Side-chain swaps in a nanobody against YhbY

The target is YhbY, an RNA-binding protein involved in ribosome assembly, here from Spirochaetota.

Target sequence: MKLSGFQRNFLRKRAHGLKPVVMLGKNGLTSEVTRAIDKALEDHELIKVKFIDYKEEKKALAGSFSEKLNANLISVIGNIAIIYRESSNPEKKEIFIPGTHMKK

Starting nanobody sequence: QVQLQESGGGLVQPGGSLRLSCAASGTDEPIDAMGWYRQAPGKERELVASITLLGEAFYAESVEGRFTISRDNVKNTLYLQMNSLKPEDTAMYYCRDLITGSWGQGTQVTVSS

Modelled complex:
């Protein structure tokens, strides 16, 4: 699941107007937060996760939940992680990345 | 419940090296995101290095280039290789499971001439 620099830039630009849909707060990266991230990825493919707490640890935590969920960590900007995973549900696929998807 | 035990601290001269270990036990699940923190007398505990489940590492600016965090997922053990040690690295060093929030009891590192 490797993305080129061009493809990552495409996703970063696509994420610009999105609001965070999952917050990582005082209780940390709980199984409930992980399940919320997994569901959000399945529903929307490209999401933002906002760190309300654990700001010093955000890169390791964002890396770990992306690794565990087989998702791509696109960037960590400020206290927001932008992550992408193609939905397994055809009706929920919205993101078509240039150069990796053949729309036929 | 994960239990963490640090070891490898000690007294070392400036410019020297130490290797810290953090053994994890009491859980059937592999450790996930982990961190090394340090606390000098009179200061708050600070994160010096962190690592993802698959081994991607991040460092505080004050230790980058000198410290290397690593892990052995078979032994469920976290490591911190500390090179080019300075007196300001003197602190109690703690490992932390970043998922559960569990702390080890710490190992003292003292850098003194």
């Amino acid at each position: 699941m490797k993305l080129s620099g061009f493809q990552r830039n495409f996703l970063r630009k696509r994420a610009h107007g999105l609001k965070p849909v999952v917050m990582l707060g005082k209780n940390g990266l709980t199984s409930e937060v992980t399940r919320a991230i997994d569901k959000a990825l399945e529903d929307h493919e490209l999401i933002k996760v906002k760190f309300i707490d654990y700001k010093e640890e955000k890169k390791a935590l964002a890396g770990s939940f992306s690794e565990k969920l087989n998702a791509n960590l696109i960037s960590v900007i400020g206290n927001i992680a932008i992550i992408y995973r193609e939905s397994s549900n055809p009706e929920k696929k919205e993101i078509f990345i240039p150069g990796t998807h053949m729309k036929k | 419940q994960v239990q963490l035990q640090e070891s490898g601290g000690g007294l070392v001269q400036p410019g020297g090296s130490l290797r810290l270990s953090c053994a994890a036990s009491g859980t059937d699940e592999p450790i996930d995101a982990m961190g090394w923190y340090r606390q000098a007398p009179g200061k708050e505990r600070e994160l010096v290095a962190s690592i993802t489940l698959l081994g991607e590492a991040f460092y505080a600016e004050s230790v980058e280039g000198r410290f290397t965090i690593s892990r052995d997922n078979v032994k469920n053990t976290l490591y911190l290789q500390m090179n080019s040690l300075k007196p300001e690295d003197t602190a109690m060093y703690y490992c932390r499971d970043l998922i559960t929030g569990s702390w080890g009891q710490g190992t003292q590192v003292t850098v003194s001439s």

All structures and binding effects here are computed estimates that only experiment could confirm. Numbering runs sequentially along each chain, not by an antibody scheme.

The nanobody sits against a mostly helical face of the target. Its framework Y37 hydrogen-bonds to target E57, and its L47 rests on target E56 and E57. From CDR3, R96 forms a salt bridge with target E57, L98 lies against the same residue, and I99 reaches target L29.

In CDR2, F58 covers target K59 and A60, while T52 lies over target A60 and G63. Target E67 hydrogen-bonds with T52 and the backbone of L53 and L54, and has the binder's E56 nearby. From CDR1, D32 hydrogen-bonds to target S64 and pairs with target K68.

Each variant is built on the template, the best design so far, and compared with it. Swaps always name binder residues.

1. L54→Y is expected to weaken the complex greatly. Leucine in CDR2 lies against target E67 and hydrogen-bonds to it through the backbone. With tyrosine, no reliable binding arrangement emerges, perhaps because a rigid ring fits poorly beside the glutamate. The template is kept.

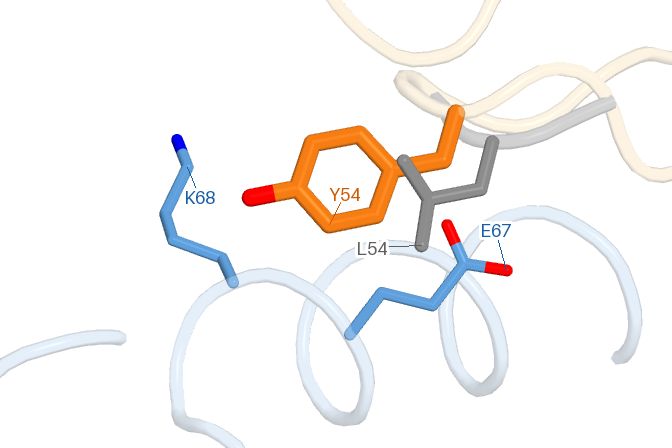
L54→Y beside target E67 and K68, with the old side chain gray, the new one orange and target residues blue. These views use one predicted model apiece and draw its polar contacts as dashes; a bond that most other predictions lack is treated as absent in the text.

2. With S50→D, the predicted interaction is severely undermined. The CDR2 serine only grazes target A60, and the aspartate variant has no dependable placement. A charge may be costly beside this nonpolar residue, especially with target E56 and E57 nearby. The swap is dropped.

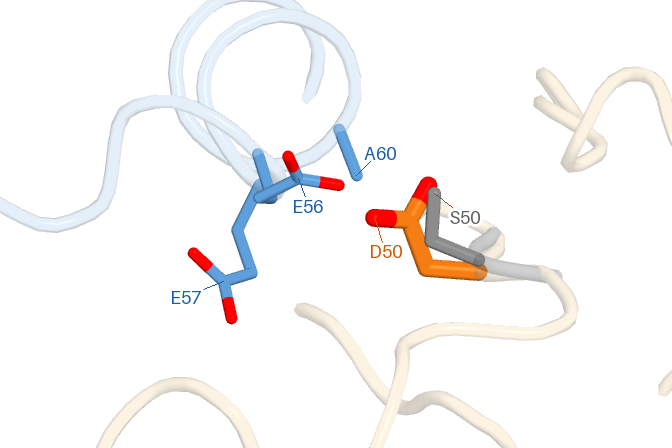
S50→D laid onto the template's pose, with target E56, E57 and A60.

3. After T52→H and F58→K, modelled binding moves sharply downward. Threonine supplies a snug fit over target A60 and G63 and a hydrogen bond to E67; phenylalanine covers target K59 and A60. The variant cannot be placed with confidence. Crowding by histidine or a lysine facing target K59 could be responsible. Neither swap is kept.

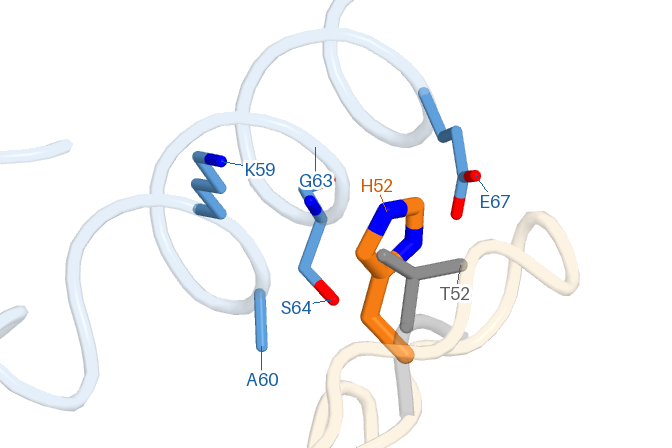
T52→H laid onto the template's pose, with target K59, A60, G63, S64 and E67.

4. On this prediction, T52→I with L53→Y would make binding weaker. Isoleucine still lies against target A60 and G63, and also E67, but lacks threonine's hydrogen-bonding hydroxyl. Tyrosine only brushes target E67, losing the backbone bonds that L53 makes to S64 and E67. Binder E56 no longer sits close to target E67, but any relief apparently fails to offset the lost bonds. Both swaps are dropped.

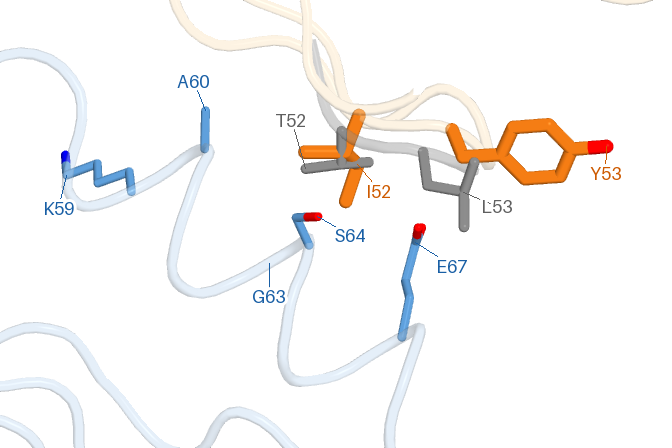
T52→I and L53→Y with target K59, A60, G63, S64 and E67.

5. L54→D may render the binder far less potent, according to the calculation. A nonpolar side chain resting on target E67 becomes a short acidic one, and no trustworthy complex results. Repulsion between the carboxylates is a likely cause. Leucine stays.

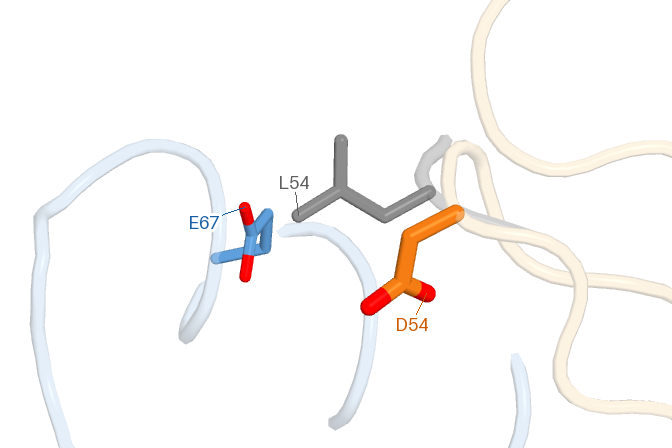
L54→D beside target E67.

6. S50→T with L54→Y seems to diminish predicted affinity greatly. The swaps enlarge the serine near target A60 and replace the leucine on target E67, leaving the binding arrangement uncertain. Since L54→Y does this alone, the variant says little about threonine. The template is unchanged.

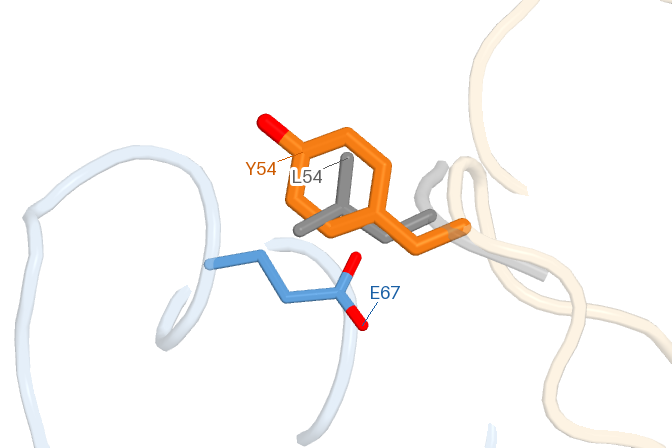
L54→Y beside target E67.

7. D32→Y with L53→I is expected to weaken the complex substantially. Tyrosine removes the charge that pairs with target K68, while isoleucine adds branching next to a backbone that bonds to target S64 and E67. No convincing placement emerges, and the effects cannot be separated. Neither swap is retained.

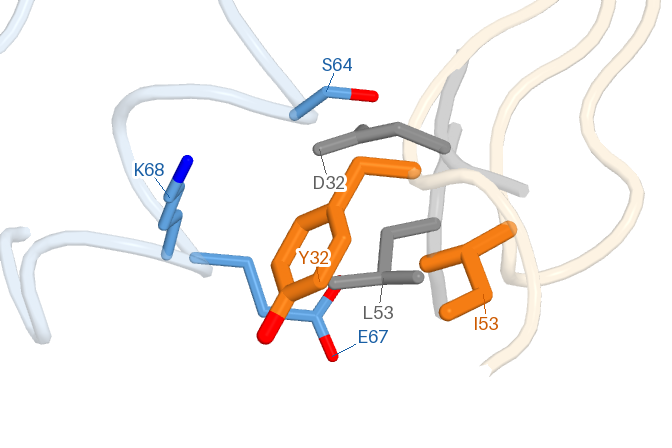
D32→Y and L53→I with target S64, E67 and K68.

8. With I51→T and R96→F, the computed interaction is badly undermined. I51 in CDR2 scarcely meets target A60, but R96 makes a salt bridge to target E57 that phenylalanine cannot reproduce. That loss plausibly explains why no reliable complex forms in the model, although threonine could also disturb the nanobody's own packing. Both are dropped.

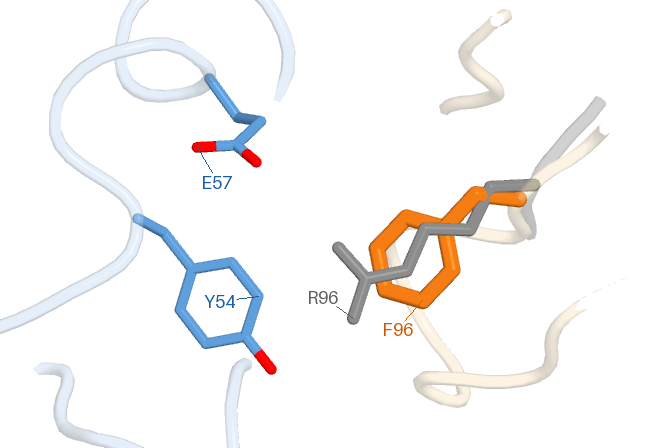
R96→F with target Y54 and E57.

9. After D32→A, modelled binding moves downward. Alanine hydrogen-bonds to target S64 through its backbone, but the salt bridge to target K68 disappears, as does the backbone bond from binder L53 to S64. These losses accompany the decline without proving its cause. The template stands.

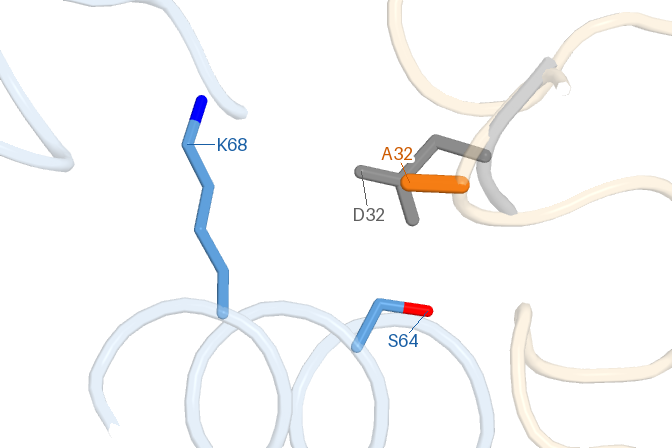
D32→A with target S64 and K68.

10. On this prediction, A33→H would make binding much weaker. The CDR1 alanine lightly touches target A60, L61 and S64, whereas the histidine variant has no dependable placement. A stiff, polar ring may suit this largely nonpolar patch poorly. Alanine stays.

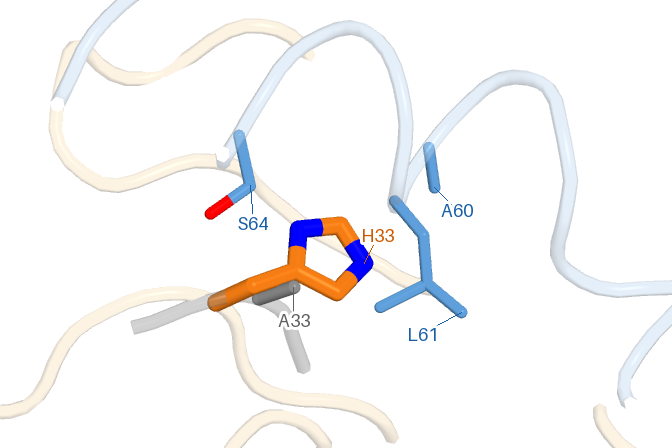
A33→H with target A60, L61 and S64.

11. D32→P with T100→S may render the binder more potent, by the model's estimate. Proline merely brushes target S64, giving up aspartate's hydrogen bond and its salt bridge to K68, and binder L53 again loses its bond to S64. Position 100 in CDR3 has no steady target contact with either residue. The contacts do not explain the gain. Proline may stiffen CDR1 helpfully, but neither swap can be credited alone. Both enter the template.

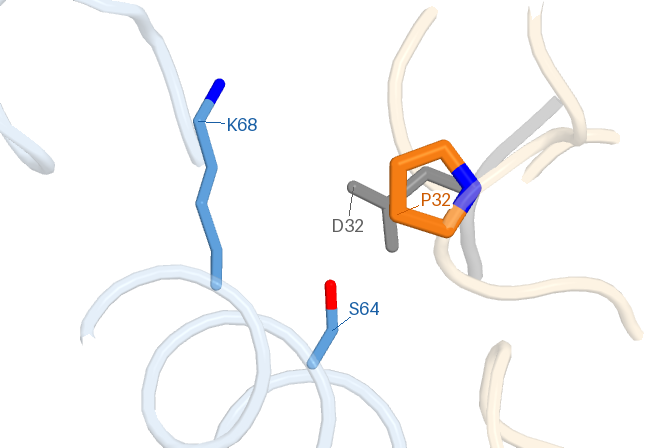
D32→P with target S64 and K68.

12. S50→R seems to diminish predicted affinity sharply. A serine that just reaches target A60 becomes long and positive, and the complex cannot be placed reliably. Taken with S50→D, this suggests a tight site that accepts neither charge. The swap is dropped.

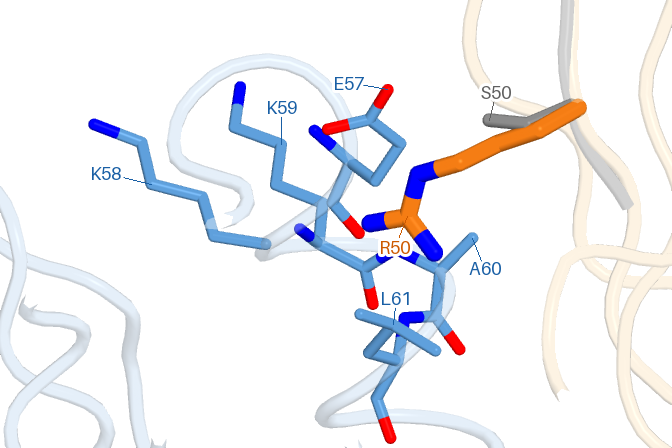
S50→R laid onto the template's pose, with target E57, K58, K59, A60 and L61.

13. L54→K is expected to leave the complex about as strong as before. Lysine keeps both the backbone hydrogen bond and the close contact with target E67, but adds no salt bridge. Its flexible hydrocarbon stem probably stands in for leucine in a way that tyrosine and aspartate cannot. The template keeps leucine.

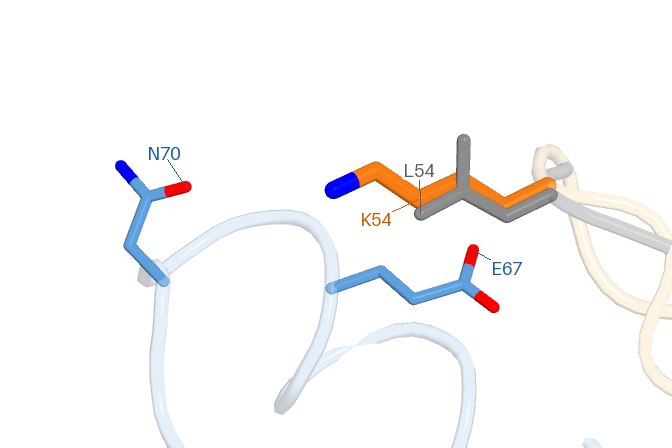
L54→K with target E67 and N70.

14. With P32→I, the predicted interaction is heavily undermined. Isoleucine presses against target S64 and K68, where proline only grazes S64. More contact is thus no guarantee of improvement, and the contacts leave the decline unexplained. Loop shape may matter more here. Proline stays.

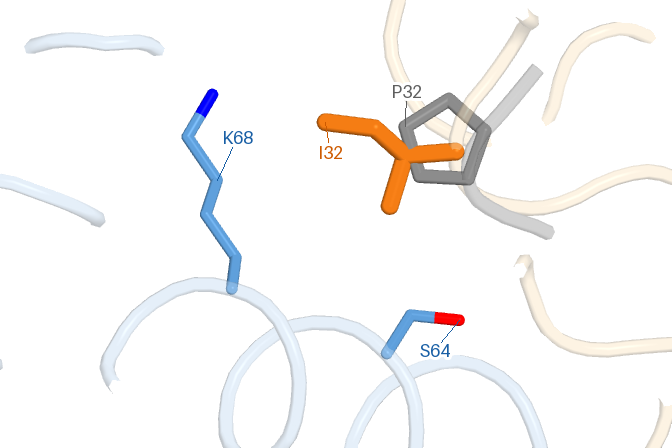
P32→I with target S64 and K68.

15. After A33→L, modelled binding moves neither clearly up nor down. Leucine fits against target A60, L61 and S64, where alanine only skims A60 and S64. Meanwhile, binder T52 trades its packing against target A60 and E67 for S64. The site appears to accept nonpolar bulk, but the rearrangement may cancel any benefit. Alanine is retained.

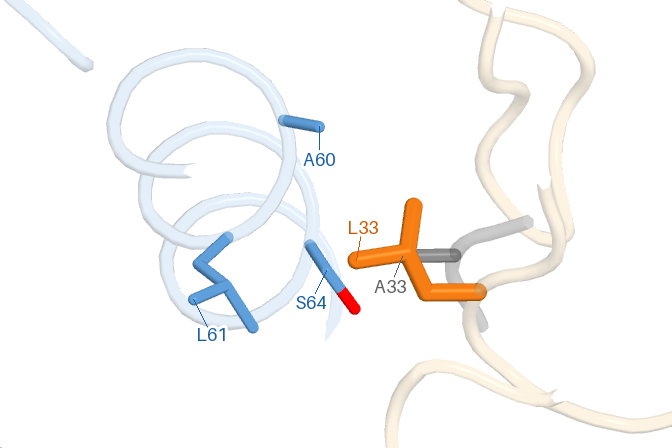
A33→L with target A60, L61 and S64.

16. On this prediction, P32→K with F58→I would make binding far weaker. Lysine replaces the proline beside target S64, putting a positive charge near target K68. Isoleucine removes the flat ring covering target K59 and A60. Either could account for the lack of a credible binding arrangement, and neither is kept.

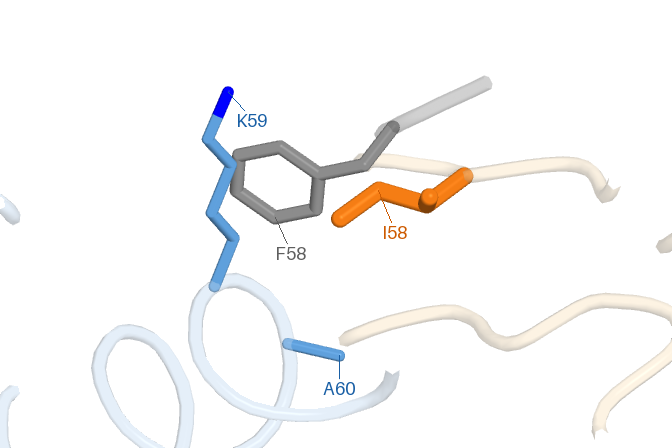
F58→I with target K59 and A60.

17. E56→M may render the binder more potent, according to the model. The CDR2 glutamate sits close to the like-charged target E67. Methionine is neutral and lies against both target G63 and E67. This single swap probably helps by relieving repulsion and covering the surface left open by glycine's lack of a side chain. It joins the template.

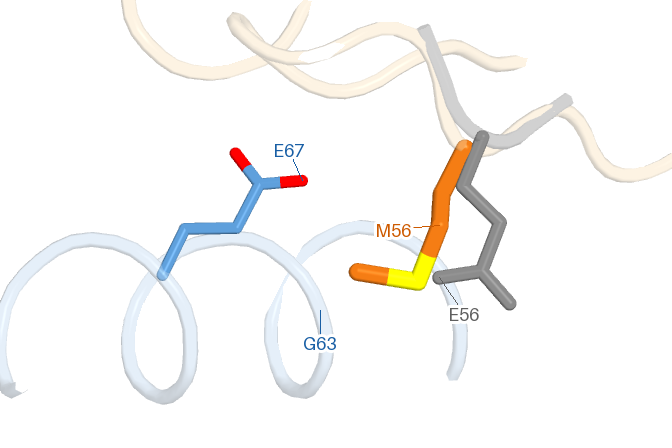
E56→M with target G63 and E67.

18. A33→G with G55→N seems to diminish predicted affinity greatly. Position 33 loses its light contact with target A60 and only brushes S64. Position 55 loses its slight contact with target E67, and binder L98 comes away from target E57. Moving glycine's flexibility from CDR2 to CDR1 may alter both loops, but the swaps are not tested separately. Both are dropped.

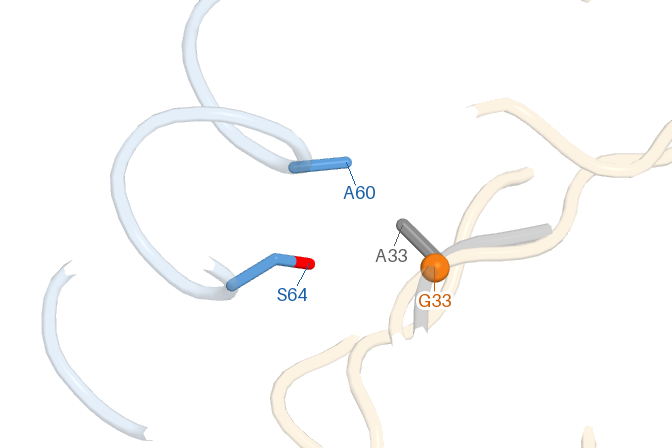
A33→G with target A60 and S64.

The best design is variant 17, which carries D32→P, T100→S and E56→M. Its modelled interface is confident, and it is predicted to bind far better than the starting nanobody.

Final sequence: QVQLQESGGGLVQPGGSLRLSCAASGTDEPIPAMGWYRQAPGKERELVASITLLGMAFYAESVEGRFTISRDNVKNTLYLQMNSLKPEDTAMYYCRDLISGSWGQGTQVTVSS

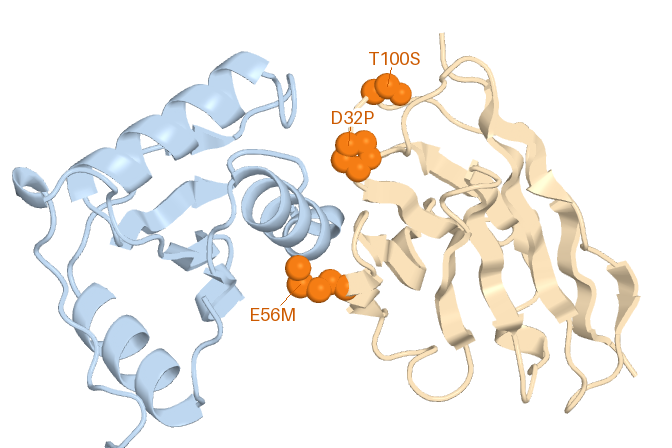
The whole final complex, with the target pale blue, the binder pale orange and side chains that differ from the start as orange spheres.

The predictions favor a binder that holds the target's helical face at E57 and E67 and covers the small residues between them. Around target E57, the final design uses Y37 as a hydrogen-bond partner, R96 as a countercharge, and L47 and L98 as nonpolar cover. Binder L47 also bonds to target E56 through its backbone, and I99 meets target L29. These roles rest mainly on the modelled structure.

Around target G63 and E67, the predictions favor a small hydrogen-bonding residue at binder position 52, leucine or lysine at 54, and neutral, flexible methionine at 56. They also favor keeping F58 over target K59 and A60, although swaps at 52 and 58 are only tested in pairs. Serine suits position 50, and alanine or leucine suits 33. The best design has proline at 32, alongside S100, and needs no salt bridge to target K68.

The models argue against acidic side chains near target E67, either charge at binder position 50, histidine at 33, tyrosine at 54, and alanine or isoleucine at 32.